Mutations in a minibinder against a PaaI family thioesterase

The starting design was a 94-residue minibinder directed at a PaaI family thioesterase from an uncultured Christiangramia species.

Target sequence: MYNFGFSVQPVRVLLPYREELVRDIRRSRWHGGVIDLIMDSVGGMVGIANFNSKEYKSATIDLRIHYLQGVKAFDLIVEGNLVHLGNRLMVTSMQAFQEGQLVAEGKVVYNIIKSKS

Starting binder sequence: SRKEEFKKMKKVFPEAKKVVEKLEKEGKKEASFYINVDGKRLAAVAIKIGGIWFIIVSLEEDEKGEKELEESMDYLANSPKYFELKFLEDFLRN

This is the structural model for those sequences.
Amino acid sequence: MYNFGFSVQPVRVLLPYREELVRDIRRSRWHGGVIDLIMDSVGGMVGIANFNSKEYKSATIDLRIHYLQGVKAFDLIVEGNLVHLGNRLMVTSMQAFQEGQLVAEGKVVYNIIKSKS
Amino acid sequence: SRKEEFKKMKKVFPEAKKVVEKLEKEGKKEASFYINVDGKRLAAVAIKIGGIWFIIVSLEEDEKGEKELEESMDYLANSPKYFELKFLEDFLRN
């Protein structure tokens, strides 16, 4: 099932900005920890698109993100691409955009663990 | 092409956002739906996790795209990342 994700890369996720997220201390900008988790999640979706998730599982072992601009109180688009797929490791790259500008980019390394049967 | 994909995204996101805003007013946290862009009916899925909507739109008008979207929704609901995202509401409130 999970290998039936998007057949053509990049995996592209649209994340609308919402005022409820702004009511806290970070109301003018997305919290960096939230962005980290979003990008990690998109990277996982890239994995689903490129290997059989019924036979394999992935676990994040390294996440690095460079914030090129503040992630402002606007809608966000994150695109994920496969960088490397090996026997035990997968590397993905993600780019986050707001209003056509690249605001963050990152790479995530996943361990690929074979599920029995 | 890449240019055509960018043109589609600029038209797709506002339409998908309208649907999600309606879902929010109705108190819904997930849905499968269609949007109309340039005379094409595109399948989409949306799920709210940790106060954040994740929206994925098929850029092609076919049943394969619809199936892929349904399966992607199931991935998000069953992924270890889902649990991490679910704790975000508590984190953001503190």

The binder's third strand lay along a target strand, with a backbone hydrogen bond from binder I55 to target L14. Its first helix covered target L14, P16 and I77 and formed salt bridges nearby, while its later helices rested on the target's helical stretch from V34 to I48. All structures and effects on binding were computed from a model of the interface, and none was measured. Each trial was compared with the parent sequence, the best design up to that point.

Trial 1. Owing to W53Y, the complex was predicted to weaken. In the binder's third strand, tryptophan had covered target P16 and R18, whereas tyrosine reached only R18. The smaller ring probably covered this patch less well.

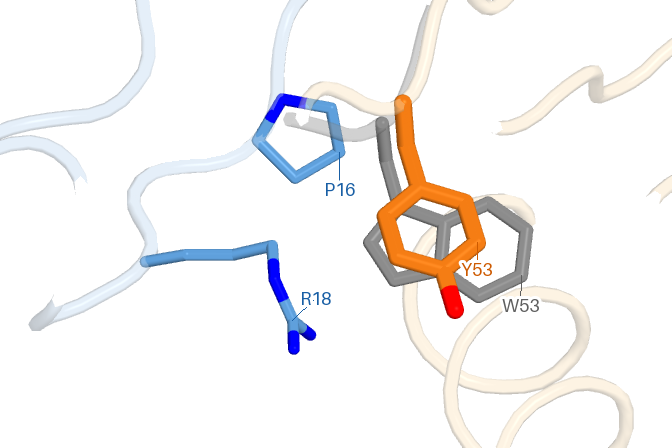
W53Y beside target P16 and R18, with the old side chain in gray, the new one in orange and target residues in blue. Only one of the repeated predictions is pictured each time, with dashes for its possible hydrogen bonds; a bond that most other predictions lack is treated as absent in the text.

Trial 2. Y75F made no difference to predicted binding, and the parent was kept. Both rings, in the binder's second helix, lay against target G44, M45 and I48, suggesting that the hydroxyl contributed little.

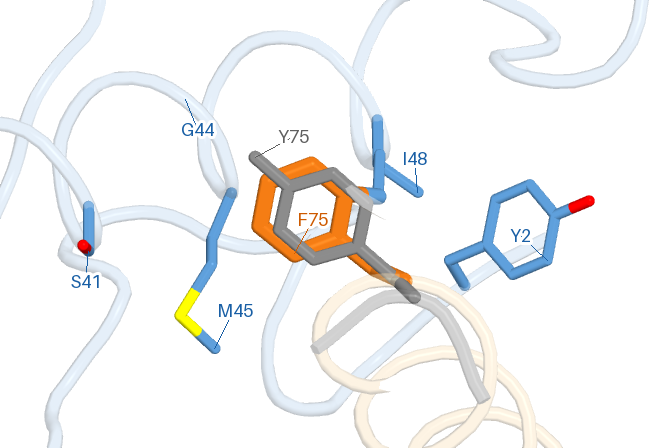
Y75F with target G44, M45 and I48.

Trial 3. When F13D, I55V and I56S were applied together, modelled binding weakened greatly, and the binder could not be placed reliably. Binder F13, in the first helix, had contacted target L14, P16, D75 and I77, while I55 had covered target L14 and P16, and I56 target M45. All three mutations removed nonpolar surface, but their effects could not be separated.

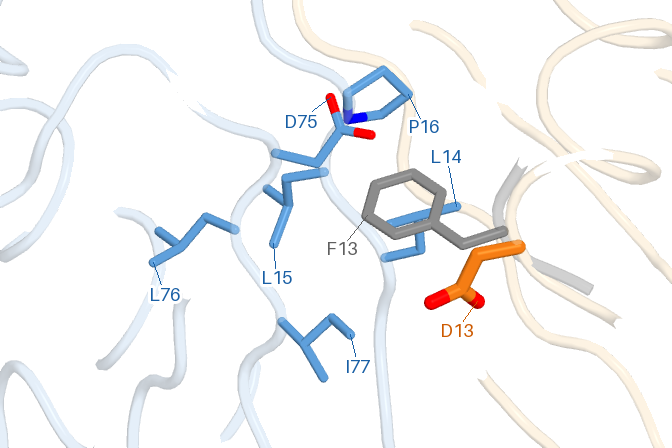
F13D with target L14, P16, D75 and I77.

Trial 4. For R2S, predicted affinity was similar to that of the parent, which was retained. Serine gave up the first helix's salt bridge to target E79 and made no lasting contact, so that ion pair appeared dispensable.

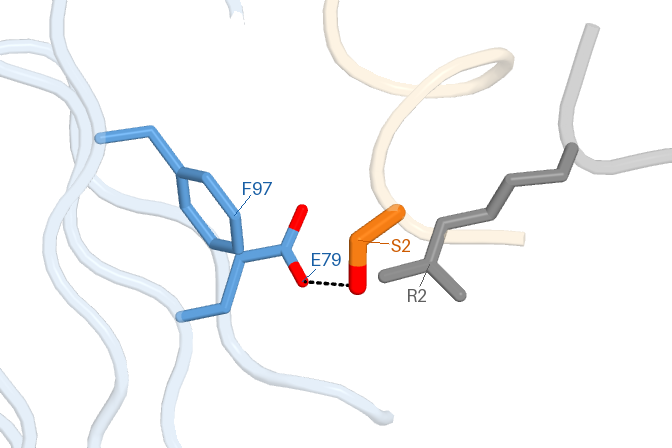
R2S near target E79 and F97, with the old binder laid onto the new pose.

Trial 5. The E71P variant was predicted to be a better binder and became the parent sequence. Neither residue at this loop position held a steady contact with the target. The pose shifted, however: binder V57 gained a backbone hydrogen bond to target R12 and binder F54 reached target M45, while some other packing was lost. Proline restricts the backbone and may have favored this longer strand pairing indirectly.

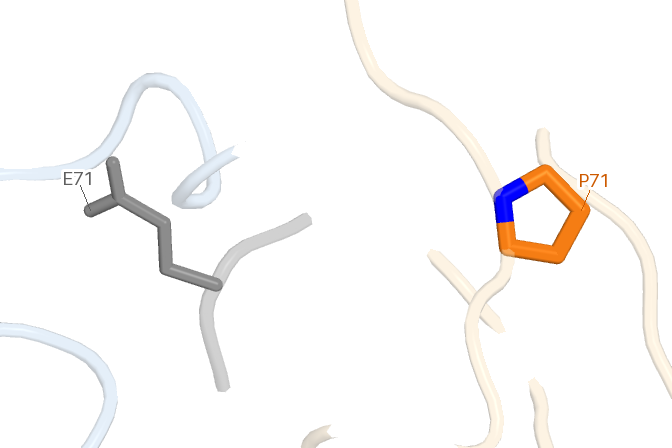
E71P, with the old binder laid onto the new pose and no target residue close enough to draw.

Trial 6. The variant carrying I55M, E84D and F91M showed poorer predicted binding. In a shifted pose, binder M55 kept the backbone bond to target L14 but lost P16, and the shorter loop residue D84 left target L37. Binder M91, in the third helix, gained target G44 and I48. The decline could not be assigned to one mutation.

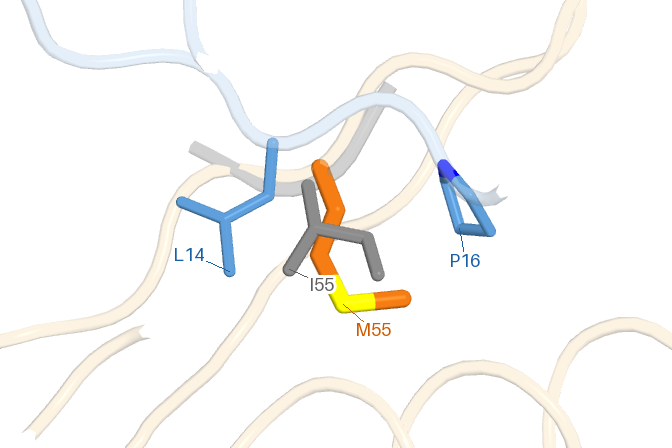
I55M with target L14 and P16.

Trial 7. Owing to I55K, the modelled complex weakened severely, and no reliable pose emerged. Isoleucine, whose branched side chain suits a strand, had rested on target L14 and P16. Lysine probably brought an uncompensated charge into that nonpolar contact.

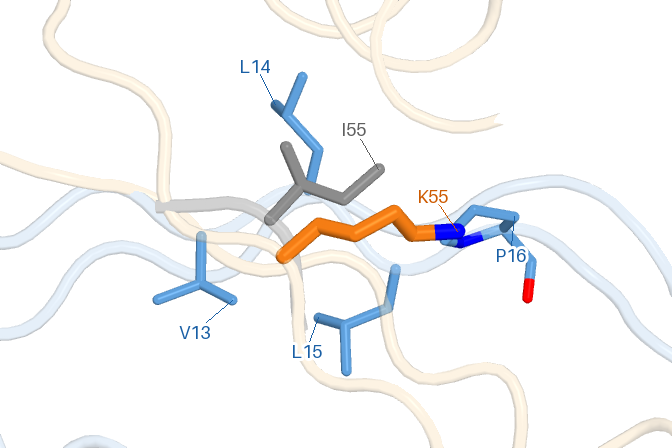
I55K laid onto the earlier design's pose, with target V13, L14, L15 and P16.

Trial 8. F6W, K17R and F54Y together made predicted binding stronger, and all three entered the parent sequence. In the binder's first helix, W6 added target F74, I77, F97 and Q98 to the E99 and G100 that phenylalanine had touched. Binder R17 kept the salt bridge to target D75 but no longer packed on P16. Binder Y54 retained target V13, L15, I38 and M45, added V42 and hydrogen-bonded to S41. The larger aromatics plausibly filled the interface better, although the pose also shifted and no mutation was tested alone.

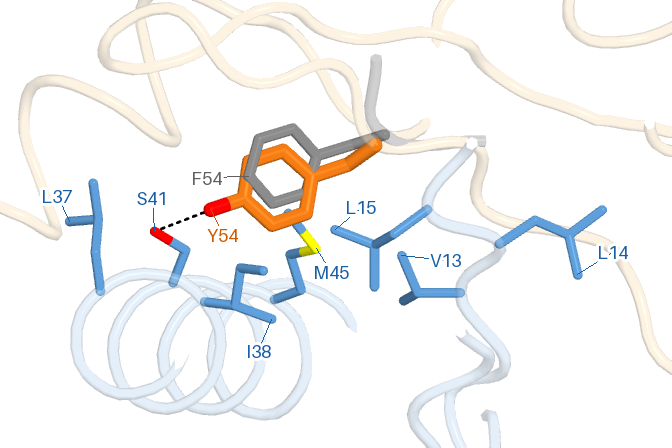
F54Y with target V13, L15, I38, S41 and M45.

Trial 9. When S72L was applied, binding was predicted to weaken. Leucine reached target M45 and I48 from a loop position where serine had made no stable contact. The pose moved, though, and binder V57 lost its backbone bond to target R12, so the added packing may have come at the expense of strand pairing.

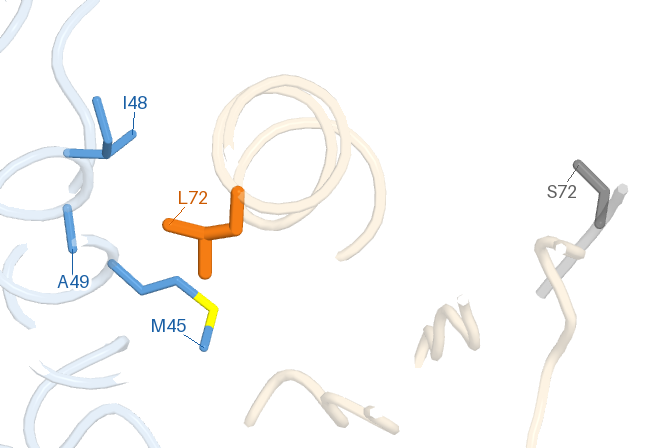
S72L with target M45, I48 and A49, the old binder laid onto the new pose.

Trial 10. For Y54D, I55M and I56Q combined, computed affinity was far below the parent's, and the binder's placement became uncertain. These neighbors in the third strand had contacted target residues including V13, L14, L15, I38 and M45. Aspartate and glutamine probably suited that nonpolar surface poorly, though neither was tested separately.

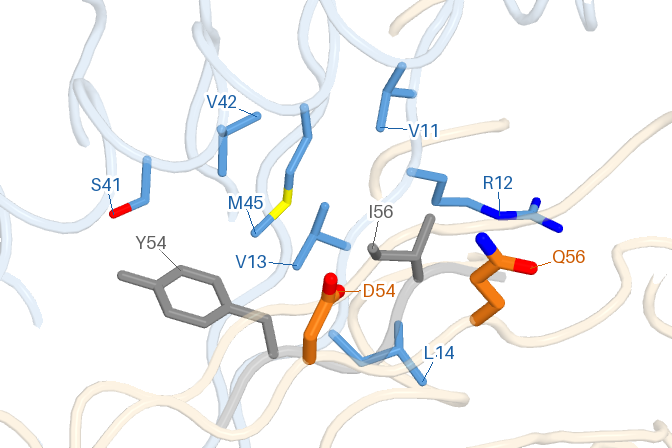
Y54D and I56Q laid onto the earlier design's pose, with target V13, S41, V42 and M45.

Trial 11. The F91Y variant was predicted to bind about as well as the parent, which was kept. Binder F91 had by then settled against target G44, I48, F51, S58 and M90, whereas tyrosine, in a shifted pose, held no consistent contact. The contacts did not explain why this loss was tolerated.

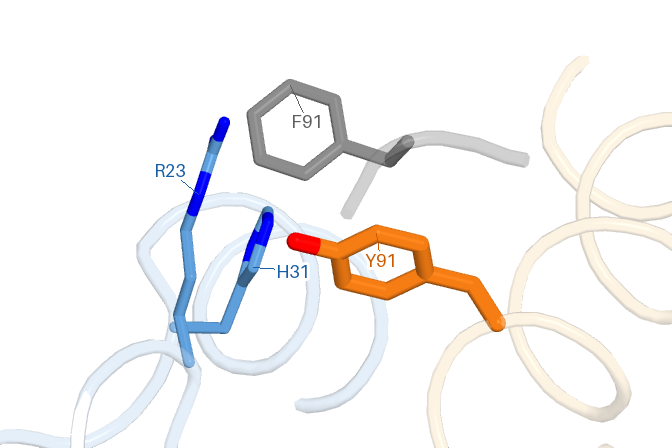
F91Y with target R23 and H31, the old binder laid onto the new pose.

Trial 12. The F13T variant showed much poorer predicted binding. Of target L14, P16, D75 and I77, threonine retained only L14. The pose shifted and binder W6 lost target F74 and Q98, suggesting that the ring had helped seat the first helix.

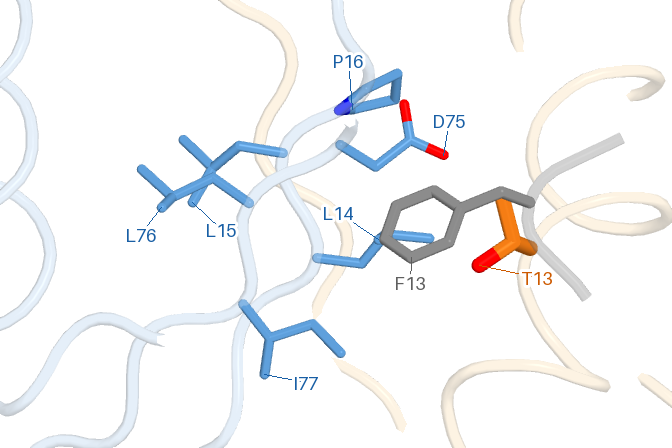
F13T with target L14, P16, D75 and I77.

Trial 13. Owing to F13K, the complex was predicted to weaken sharply, and no dependable pose was found. Although lysine could in principle pair with target D75, its flexible, charged side chain was probably a poor substitute for a ring against target L14, P16 and I77.

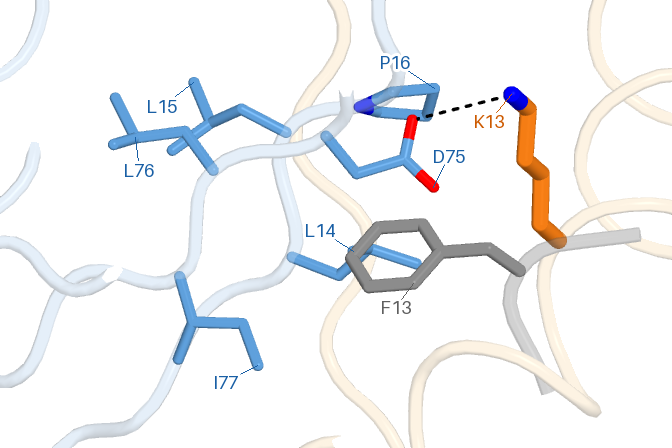
F13K with target L14, P16, D75 and I77.

Trial 14. R17W, I56L and Y82F together made modelled binding far weaker and left the pose unresolved. Tryptophan could not preserve binder R17's salt bridge to target D75, and leucine changed the branching of the side chain facing target M45. The binder's loop residue Y82 had only grazed target G5. Individual contributions remained unknown.

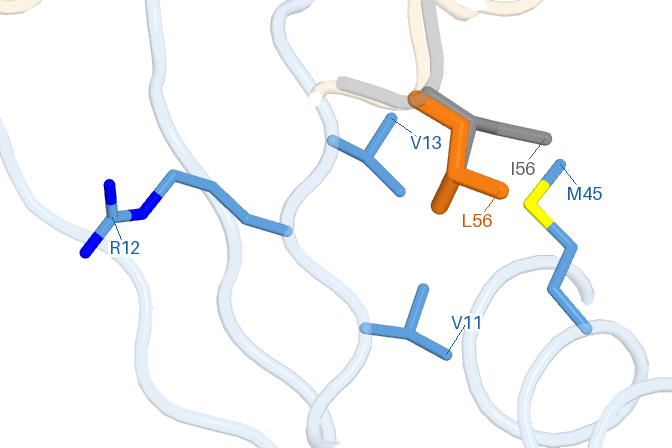
I56L with target V11, R12, V13 and M45.

Trial 15. When S58D was applied, predicted binding remained about the same, and the parent stood. In the loop after the third strand, binder S58 had made a backbone hydrogen bond to target R12, while aspartate only brushed target Y2 and S7. Packing gained elsewhere in the shifted pose may have offset the losses.

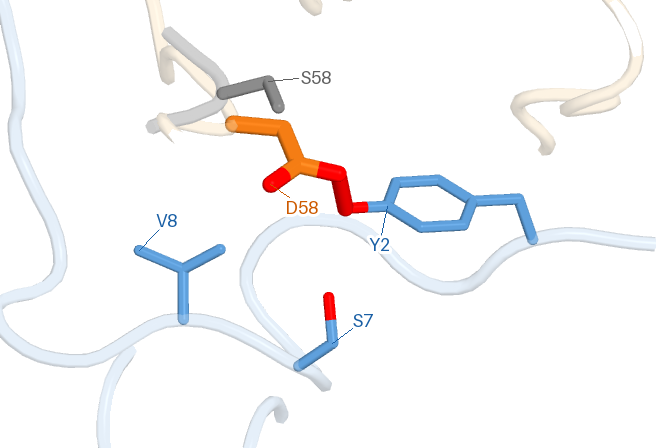
S58D with target Y2, S7 and V8.

Trial 16. For F13L, predicted affinity was much lower than the parent's. Leucine kept target L14 and D75 but lost P16 and I77 as the pose moved. Together with the threonine and lysine variants, this suggested that the site needed the breadth of a ring as well as nonpolar character.

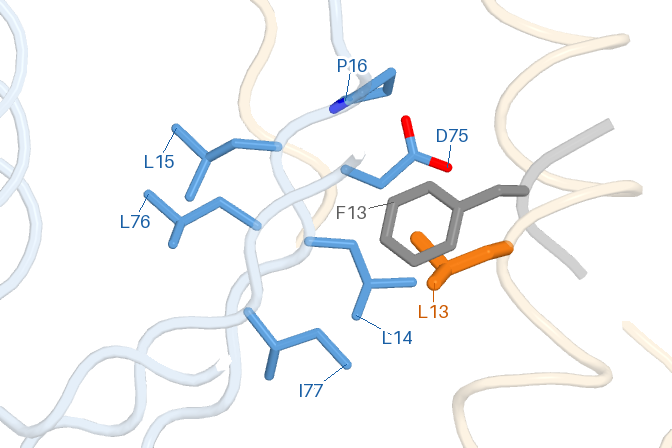
F13L with target L14, P16, D75 and I77.

Trial 17. The I55F variant was predicted to be a worse binder than the parent. Phenylalanine preserved the backbone bond to target L14 and the packing on L14 and P16. Nearby, however, binder V57 lost its bond to target R12 and binder Y54 lost target V42, so the bulkier ring may have disturbed the strand's fit.

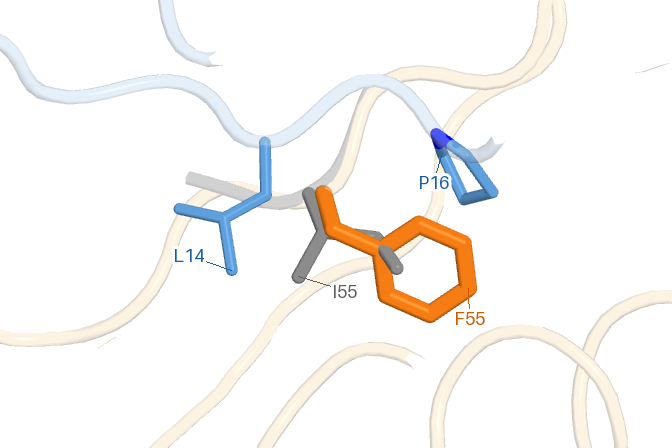
I55F with target L14 and P16.

Trial 18. The variant carrying E24N, Y82I and F91L showed poorer predicted binding. Asparagine removed the first helix's salt bridge to target R18, and neither binder I82 nor L91 maintained a target contact in the shifted pose. F91Y had shed the same contacts at position 91 without evident cost, so their loss alone was an uncertain explanation.

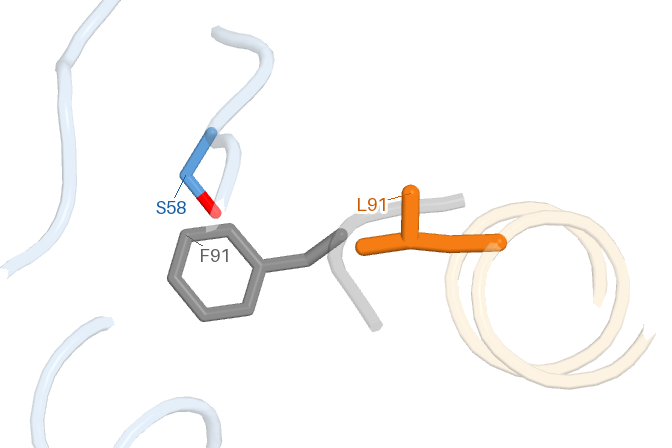
F91L with target S58, the old binder laid onto the new pose.

The best design carried F6W, K17R, F54Y and E71P. It was predicted to bind far better than the starting design, with a confidently modelled interface.

Final binder sequence: SRKEEWKKMKKVFPEARKVVEKLEKEGKKEASFYINVDGKRLAAVAIKIGGIWYIIVSLEEDEKGEKELEPSMDYLANSPKYFELKFLEDFLRN

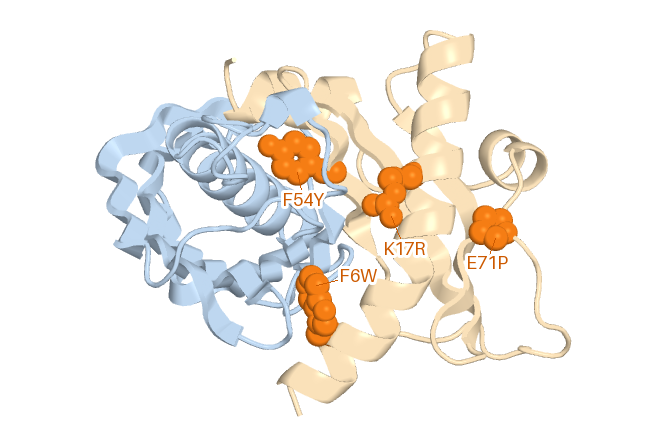
The final complex, with the target in pale blue, the binder in pale orange and side chains that differ from the start as orange spheres.

Overall, the predictions favored a binder strand paired with target R12 and L14 through the backbones of V57 and I55, aided by proline at binder position 71. Along that strand, they preferred tryptophan to tyrosine at 53, and isoleucine to lysine or phenylalanine at 55. In the first helix, they strongly favored F13 against target L14, P16, D75 and I77.

The favored combination also placed W6 near target F97, R17 beside target D75 and Y54 between target V13 and the helix bearing S41, although these were supported only as a group. Binder I56 on target M45 and E24 beside target R18 were replaced only in combinations, all of which fared worse. Binder positions 2, 58, 75 and 91 tolerated the single mutations tried. The predictions argued against smaller or charged residues at 13, charge on the strand's nonpolar contacts, and added bulk at 55 or 72 that came with a loss of backbone pairing.